Replacements in an antibody Fv against an H-NS histone family protein from Burkholderiaceae

Target: MATYRQLSAQLERLQQKIDKEREKAIADAIAEIRAKIDEYDITPEELGFRPAGSGAAAAATKPKRTLPPKYLNPKTGETWSGRGRAPAWLGKNRGRFLIKD

Starting binder, with heavy (HC) and light (LC) chains each numbered sequentially: VH: EVQLQESGPSLVKPSQTLSLTCSVTGDSVGEGWFSWIRKFPGNKLEYMGYIDFEGETLYHPSLKSRISITRDTSKNQYYLQLNSVTTEDTATYYCASIQSIVWGAGTTVTVSS VL: DIVLTQSPATLSVTPGDSVSLSCRASQSIEDKLHWYQQKSHESPRLLIKYATYRASGIPSRFSGSGSGTDFTLSINSVETEDFGMYFCQQINNPLQTFGGGTKLEIK

Structure prediction before any mutation:
């Protein structure tokens, strides 16, 4: 019982650490890719992406309607709508950044 | 519902320290972001600074040498201390919750001999 | 500092008129602007948050628009309780700033 609970807690902590390291690795890879794009003037077309405004023009010119912000970091002024990837500044207790109504 | 109420002296002499208390209900001072704002005669508003849930502060650069914002989470209060006041510090002082975007009723402080 | 310039300084209207109040920022603040109403001897009342979102309990005659540097508060069919001071606040960075205000008064 105690040994099983200890192993389960260790597994959970390791999984959390793996997730953080993966997130960092992805962020580092994106930064490196952006640097190479800037250094060599690589176009989206050369990477295999469709040009903006071709057969998907409506998607390239989206309305100016934004999602309402749900979280605020008062130290930076950054906000987050609650959709998509969560910002790192939220940490474990998101309620401390929640915009209250 | 979040409510904030300022308290303290209405008259302070030049060179003294202004000390104000904000009492908070409906929210926890230890779990959020709370600020002090003042309105001068002539309706000019100045953001003085905040205290966060870790007790860390940010101050307006013009006040940084003489302002202190502190808290007592057991009383659910936070405080403004402004040292070496002059007549230019005469204003209505507000406490506010950053997350709820709610202000207290305000307290008018006059700095005069 | 980000400077917020409100115009006009005073707006004299008759109840039932529709009005627009301007707030202009010295640099882009995205949508990070709040609008407040303040009547004499009262605390500021949040009207619009993040440029366009009405705060809870605010009548639908109030609306906000704009982004970047140019922002507008609109009041459709002004009512007698709407007279007072209106000001904007930017929250784009930690050193928040306020506009000088617009006084809405009865003609």
């Amino acid at each position: 019982m105690a040994t099983y609970r200890q192993l389960s807690a260790q597994l959970e902590r390791l999984q959390q650490k793996i997730d953080k390291e993966r997130e960092k690795a992805i962020a580092d890879a994106i930064a490196e890719i952006r640097a190479k794009i800037d250094e060599y003037d690589i176009t989206p077309e050369e990477l295999g992406f469709r040009p903006a405004g071709s057969g998907a023009a409506a998607a390239a010119t989206k309305p100016k309607r934004t999602l309402p912000p749900k979280y605020l970091n008062p130290k930076t002024g950054e906000t987050w709508s609650g959709r998509g990837r969560a910002p790192a500044w939220l940490g474990k207790n998101r309620g401390r950044f929640l915009i209250k109504d | 519902e979040v409510q904030l109420q300022e308290s303290g002296p209405s008259l302070v002499k030049p060179s003294q320290t202004l000390s104000l208390t904000c009492s908070v209900t409906g929210d926890s001072v230890g779990e959020g972001w709370f600020s002090w704002i003042r309105k001068f005669p002539g309706n000019k508003l100045e953001y003085m600074g905040y205290i966060d849930f870790e007790g860390e502060t940010l101050y307006h650069p013009s006040l940084k040498s003489r302002i202190s914002i502190t808290r007592d989470t057991s009383k659910n209060q936070y405080y403004l201390q402004l040292n070496s006041v002059t007549t230019e510090d005469t204003a209505t002082y507000y406490c506010a919750s950053i997350q709820s975007i709610v202000w207290g009723a305000g307290t008018t402080v006059t700095v005069s001999s | 500092d980000i400077v917020l310039t409100q115009s006009p300084a005073t707006l004299s209207v008759t109840p039932g008129d529709s009005v627009s109040l301007s707030c202009r920022a010295s640099q882009s603040i995205e949508d990070k602007l709040h609008w407040y109403q303040q009547k004499s001897h009262e605390s500021p009342r949040l009207l619009i948050k993040y440029a366009t979102y009405r705060a809870s309990g605010i009548p639908s005659r109030f609306s906000g628009s704009g982004s970047g540097t140019d922002f507008t508060l609109s009041i459709n069919s002004v009512e007698t309780e709407d007279f007072g001071m209106y000001f904007c606040q930017q929250i784009n960075n930690p050193l928040q700033t306020f506009g000088g205000g617009t006084k809405l008064e009865i003609k």

All structures and outcomes here come from computed predictions, and no affinity has been measured.

1. Q: The starting binder has no reliably modelled pose, so its contacts are unknown. Could HC Q99W in CDR-H3, together with LC S56H in CDR-L2, boost binding? A: No, predicted binding falls. The pose remains uncertain, so no contact explains the loss, and the starting binder stays the parent sequence.

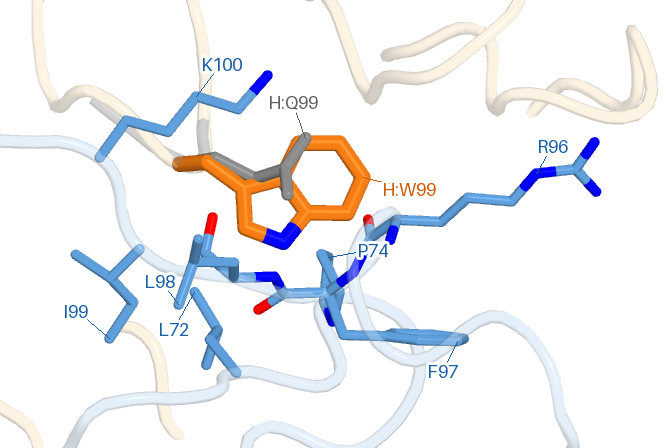
HC Q99W near target R96, F97 and L98, with the old binder overlaid on the new pose, the old side chain gray, the new one orange and target residues blue. Here and below, any dashes link polar atoms that lie close in one sampled model; the text follows the consensus of the predictions, so the two can differ.

2. Q: HC I101 in CDR-H3 also has no dependable contacts. Can I order HC I101M without worrying about losing binding? A: Yes, binding is predicted to improve. A credible pose emerges, with the methionine grazing target I99 and D101. Such light contact hardly explains the gain, though the flexible side chain may help the loop settle. HC I101M joins the parent sequence.

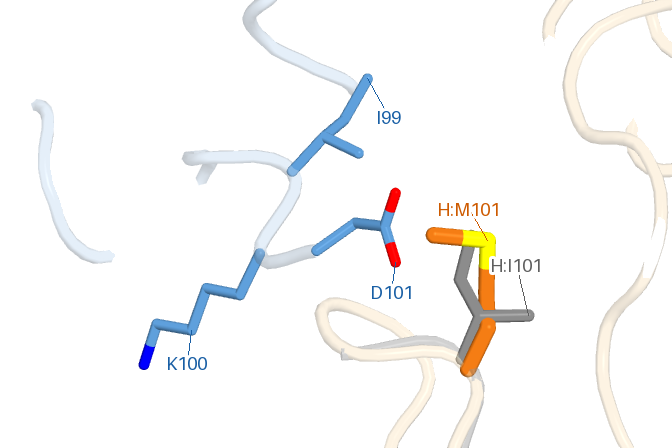
HC I101M beside target I99, K100 and D101, with the old binder overlaid on the new pose.

3. Q: Framework residue LC K49 lies against target D101 and forms a salt bridge with it. Gain, loss or no change from LC K49H? A: Essentially no predicted change. Histidine keeps the packing and hydrogen-bonds to target D101, suggesting that a full positive charge is dispensable here. The parent sequence keeps lysine.

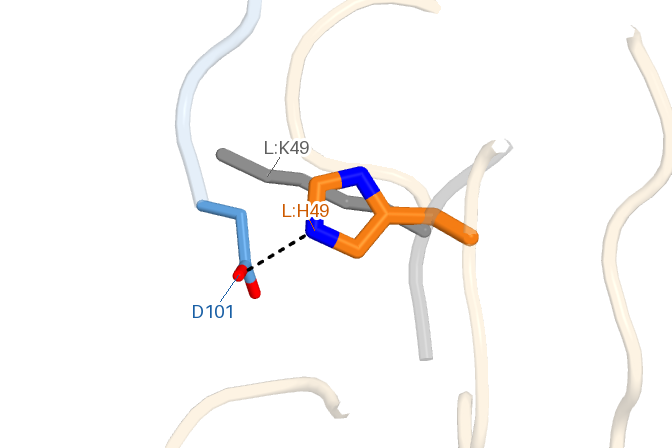
LC K49H beside target D101.

4. Q: LC K49 still pairs with target D101, while LC I91 in CDR-L3 brushes target L72 and G77. Does binding get worse or better with LC K49Y plus LC I91V? A: Better, by prediction. Tyrosine packs against target D101 and hydrogen-bonds to it, valine skims only target G77, and HC Q99 gains packing against target L98. The ring and the smaller valine may allow a closer fit, but their effects cannot be separated. Both are carried forward.

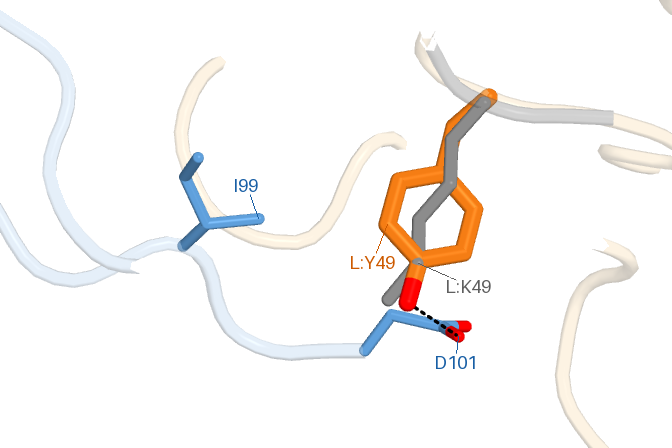
LC K49Y with target I99 and D101.

5. Q: HC D52 in CDR-H2 forms a salt bridge with target K75. HC Q99 hydrogen-bonds to the backbone of target G95, R96 and L98, packs against target L98 and K100, and shares a backbone-to-backbone bond with the latter. Which way do HC D52Y and HC Q99V together shift affinity? A: Sharply downward, in the prediction. The model no longer finds a reliable pose. Removing a charge pair and the glutamine amide at once may cost too much anchoring. Neither replacement is kept.

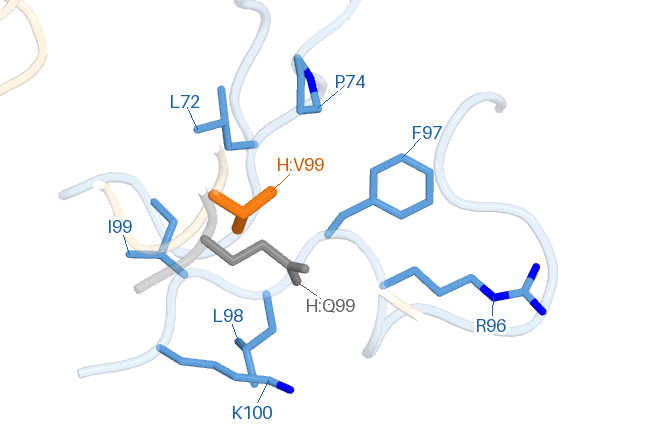
HC Q99V near target L72, P74 and R96 through K100.

6. Q: HC W33 in CDR-H1 rests against target P74, K75 and F97 and hydrogen-bonds to the target R96 backbone, which HC Q99 also holds. Could HC W33Y with HC Q99L strengthen binding? A: No, it likely weakens it. Tyrosine retains only target P74. Leucine trades the amide's hydrogen bonds for packing against target L72 and F97, keeping its target L98 contact and its backbone bond to target K100. LC Y50 loses target I99, and new contacts elsewhere, including a salt bridge from HC E54 to target K75, apparently fail to compensate. The parent sequence stands.

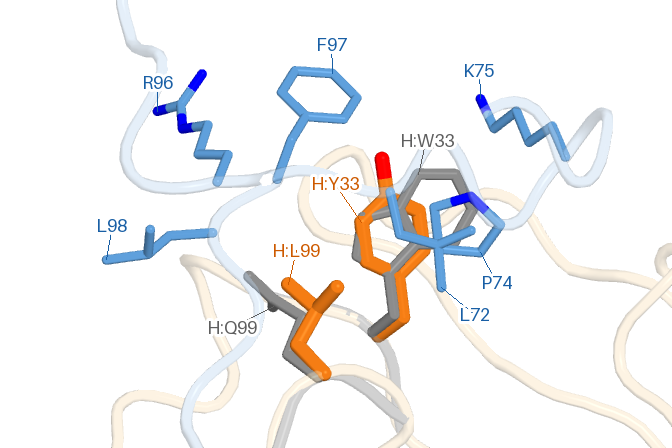
HC W33Y and HC Q99L near target P74, K75, F97 and L98, with the old binder overlaid on the new pose.

7. Q: LC R54 in CDR-L2 makes only glancing contact with target D101. Can I order LC R54G without risking binding? A: Yes, predicted binding holds steady. Glycine makes similarly faint contact, and LC Y53 gains a hydrogen bond to the target L67 backbone. The arginine seems to contribute little, but without a gain the parent sequence retains it.

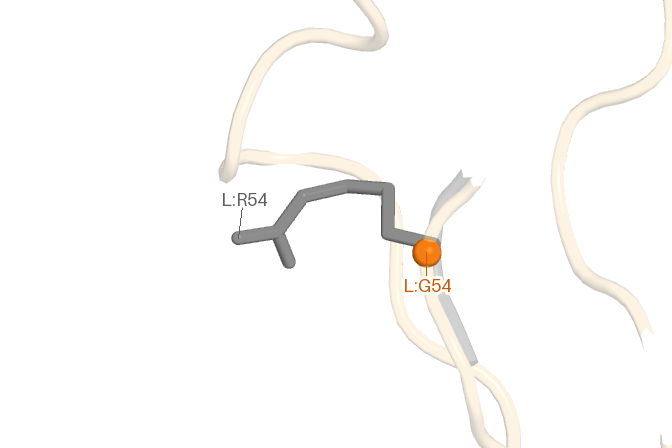
LC R54G, with no target residue near enough to draw.

8. Q: LC P94 in CDR-L3 presses against target K75. Gain, loss or no change from LC P94G? A: A predicted gain. Glycine forms a backbone-to-backbone hydrogen bond with target K75, while HC D52 loses its salt bridge to that lysine. LC Y53 also picks up target R65 and the target L67 backbone. Having no side chain probably lets glycine bring the two backbones together. LC P94G enters the parent sequence.

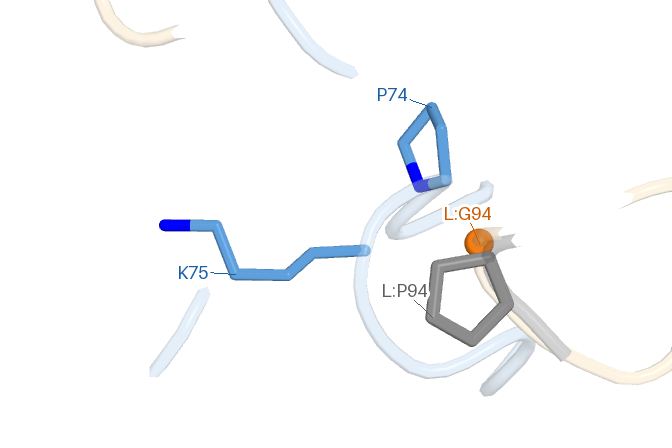
LC P94G beside target P74 and K75, with the old binder overlaid on the new pose.

9. Q: LC Y53 in CDR-L2 lies along target R65, L67, P68 and P69 and hydrogen-bonds to the target L67 backbone. Is binding worse or better with LC Y53F? A: Better, most likely. The hydrogen bond disappears and the ring now covers target R65, T66, L67 and P68. LC D31 gains packing against target R65, and LC Y49 against target P68. Without the hydroxyl, the ring may sit more snugly on this loop. The replacement is adopted.

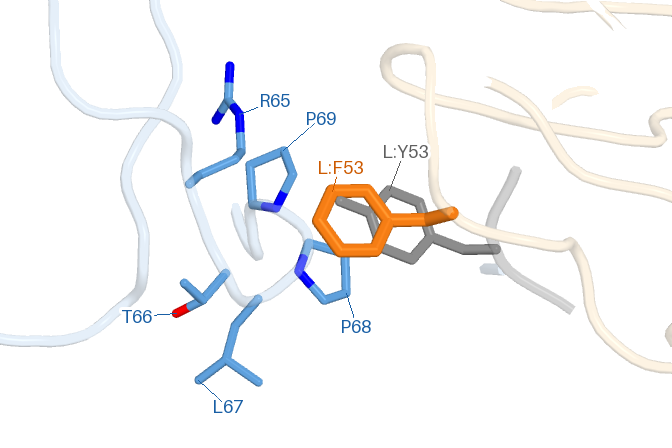
LC Y53F along target R65 through P69.

10. Q: HC Y50 in CDR-H2 grazes target P74 and K75, and LC N93 in CDR-L3 grazes target P74 through G77. Predict the direction in which HC Y50P plus LC N93I shifts affinity. A: Downward, with a large predicted drop. Proline makes no lasting contact, isoleucine only brushes target T76, and LC G94 loses its bond to target K75, although the HC D52 salt bridge returns. Proline may distort the HC, or the branched isoleucine may displace CDR-L3. Both are discarded.

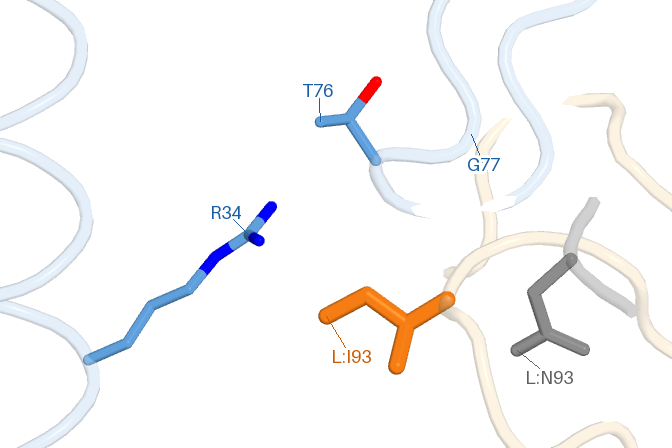
LC N93I with target R34, T76 and G77.

11. Q: LC R54 now has no persistent target contact. Could LC R54S boost binding? A: No, binding likely stays level. Serine just reaches target D101. As with glycine, the position seems too peripheral to matter, and the parent sequence is unchanged.

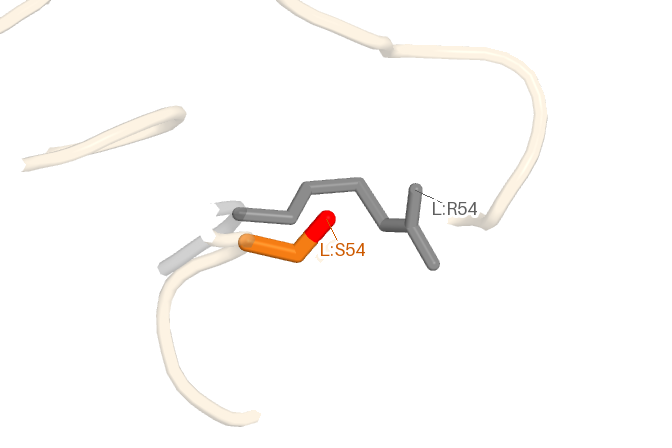
LC R54S, with no target residue within drawing range.

12. Q: HC Q99 still bonds to the backbone of target G95, R96, L98 and K100, and LC N93 skims target P74 through G77. Can I order HC Q99L with LC N93S and keep binding? A: Yes, it is expected to hold steady. Serine makes the same light contacts. Leucine keeps the backbone bond to target K100 and packs against target L72, F97 and L98, which may offset the lost amide bonds. This points toward HC W33Y as the liability in round 6, though it was never tried alone. The parent sequence stays.

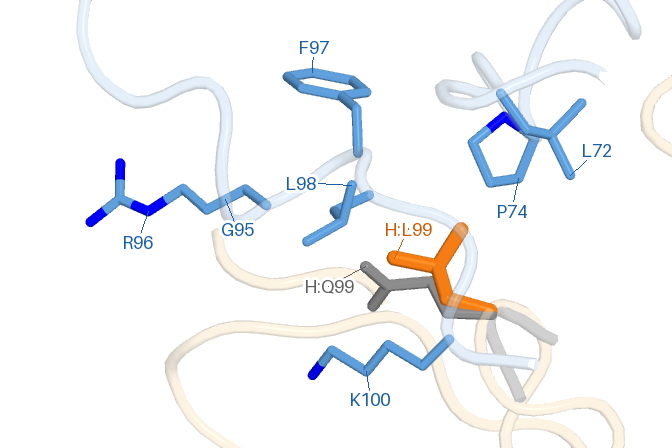
HC Q99L among target L72, P74, F97 and L98.

13. Q: LC G94 shares a backbone hydrogen bond with target K75. Gain, loss or no change from LC G94R? A: A predicted loss. Arginine packs against target K75, but the backbone bond is gone, and the restored HC D52 salt bridge does not make up the difference. As with proline, a side chain probably holds the backbones apart. Glycine remains.

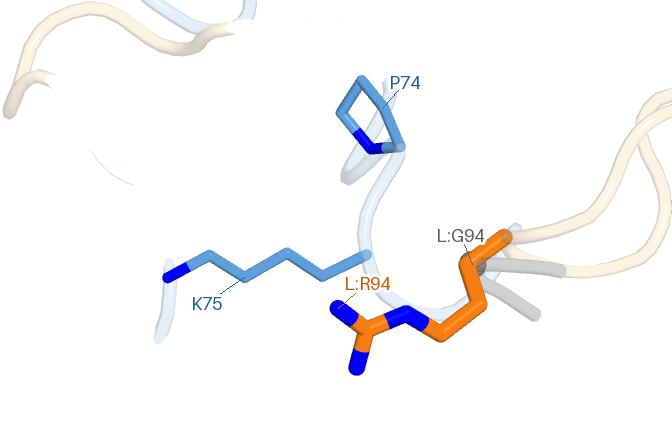
LC G94R beside target P74 and K75.

14. Q: HC S100 in CDR-H3 lightly touches target K100. Does binding get worse or better with HC S100Q? A: Worse, most likely. Glutamine packs against target K100, so the contacts do not explain the decline. The parent sequence keeps serine.

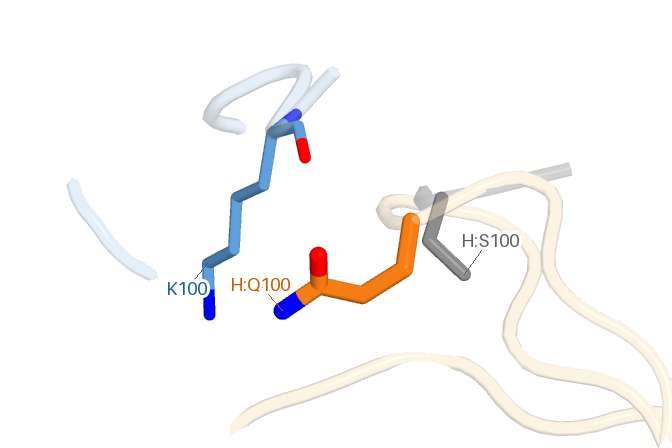
HC S100Q beside target K100.

15. Q: LC N93 remains in faint contact with target P74 through G77. Which way does LC N93D shift affinity? A: Neither way; predicted affinity is about the same. Aspartate, similar in shape, keeps those contacts. LC G94 gains a backbone bond to target P74 while LC E30 loses its salt bridge to target K62, perhaps an even trade. The replacement is not kept.

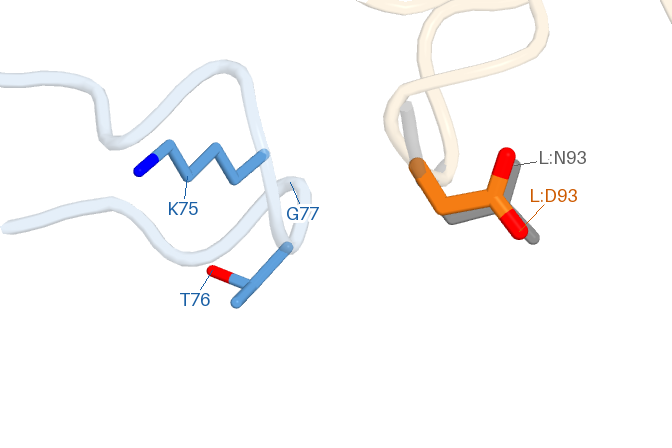
LC N93D near target K75, T76 and G77.

16. Q: LC N93 brushes the target P74 to G77 turn, and LC G94 bonds to the target K75 backbone. Could LC N93L with LC G94L boost binding? A: No, predicted binding falls steeply. LC L93 has no stable contact, and LC L94 packs against target K75 without the backbone bond. LC Y50 loses target I99, while the HC D52 salt bridge reappears. Two bulky side chains probably push the loop away from the turn. Neither is kept.

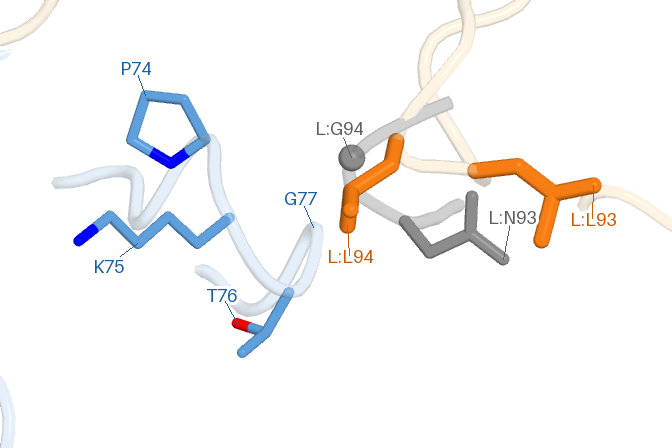
LC N93L and LC G94L near target P74 through G77.

The best design is the parent sequence from round 9, carrying HC I101M and LC K49Y, Y53F, I91V and P94G. Its modelled interface is confident, and it is predicted to bind far better than the start.

Final binder: VH: EVQLQESGPSLVKPSQTLSLTCSVTGDSVGEGWFSWIRKFPGNKLEYMGYIDFEGETLYHPSLKSRISITRDTSKNQYYLQLNSVTTEDTATYYCASIQSMVWGAGTTVTVSS VL: DIVLTQSPATLSVTPGDSVSLSCRASQSIEDKLHWYQQKSHESPRLLIYYATFRASGIPSRFSGSGSGTDFTLSINSVETEDFGMYFCQQVNNGLQTFGGGTKLEIK

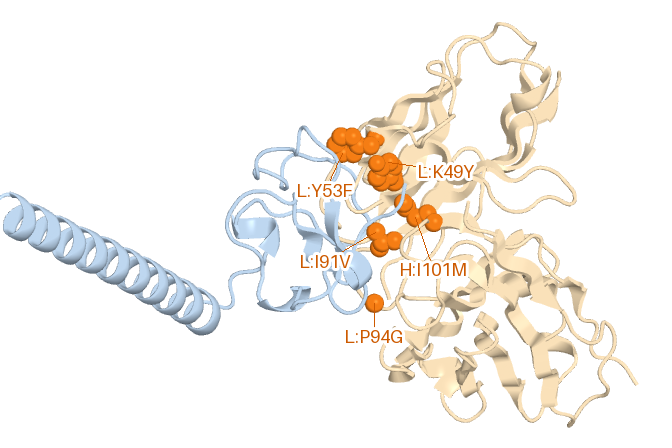
The whole final complex, with the target pale blue, the binder pale orange and side chains that differ from the start as orange spheres.

Against this target, the predictions favor broad aromatic packing and hydrogen bonds to exposed backbone. HC W33 covers target P74, K75 and F97, supported by HC F53 and HC I98. HC Q99 grips the backbone from target G95 to K100, although hydrophobic leucine appears a workable alternative. LC 53 prefers phenylalanine to tyrosine along target R65 to P68. LC Y49 and LC S56 hydrogen-bond to target D101, and LC Y50 packs against target P69, T79 and I99. Methionine is favored over isoleucine at HC 101.

Acidic side chains meet the target's positive charges: HC D27 pairs with target K100, HC E31 with target R96, LC E30 with target K62 and LC D31 with target R65. None of these four was itself replaced.

Beside target K75, the predictions favor glycine at LC 94 and a small polar residue at LC 93, while LC 54 tolerates variation. They disfavor side chains at LC 94 and glutamine at HC 100. Bulky hydrophobic residues at LC 93, along with HC W33Y, Y50P, D52Y and Q99V, also warrant caution, though each lost ground only in combination with another replacement.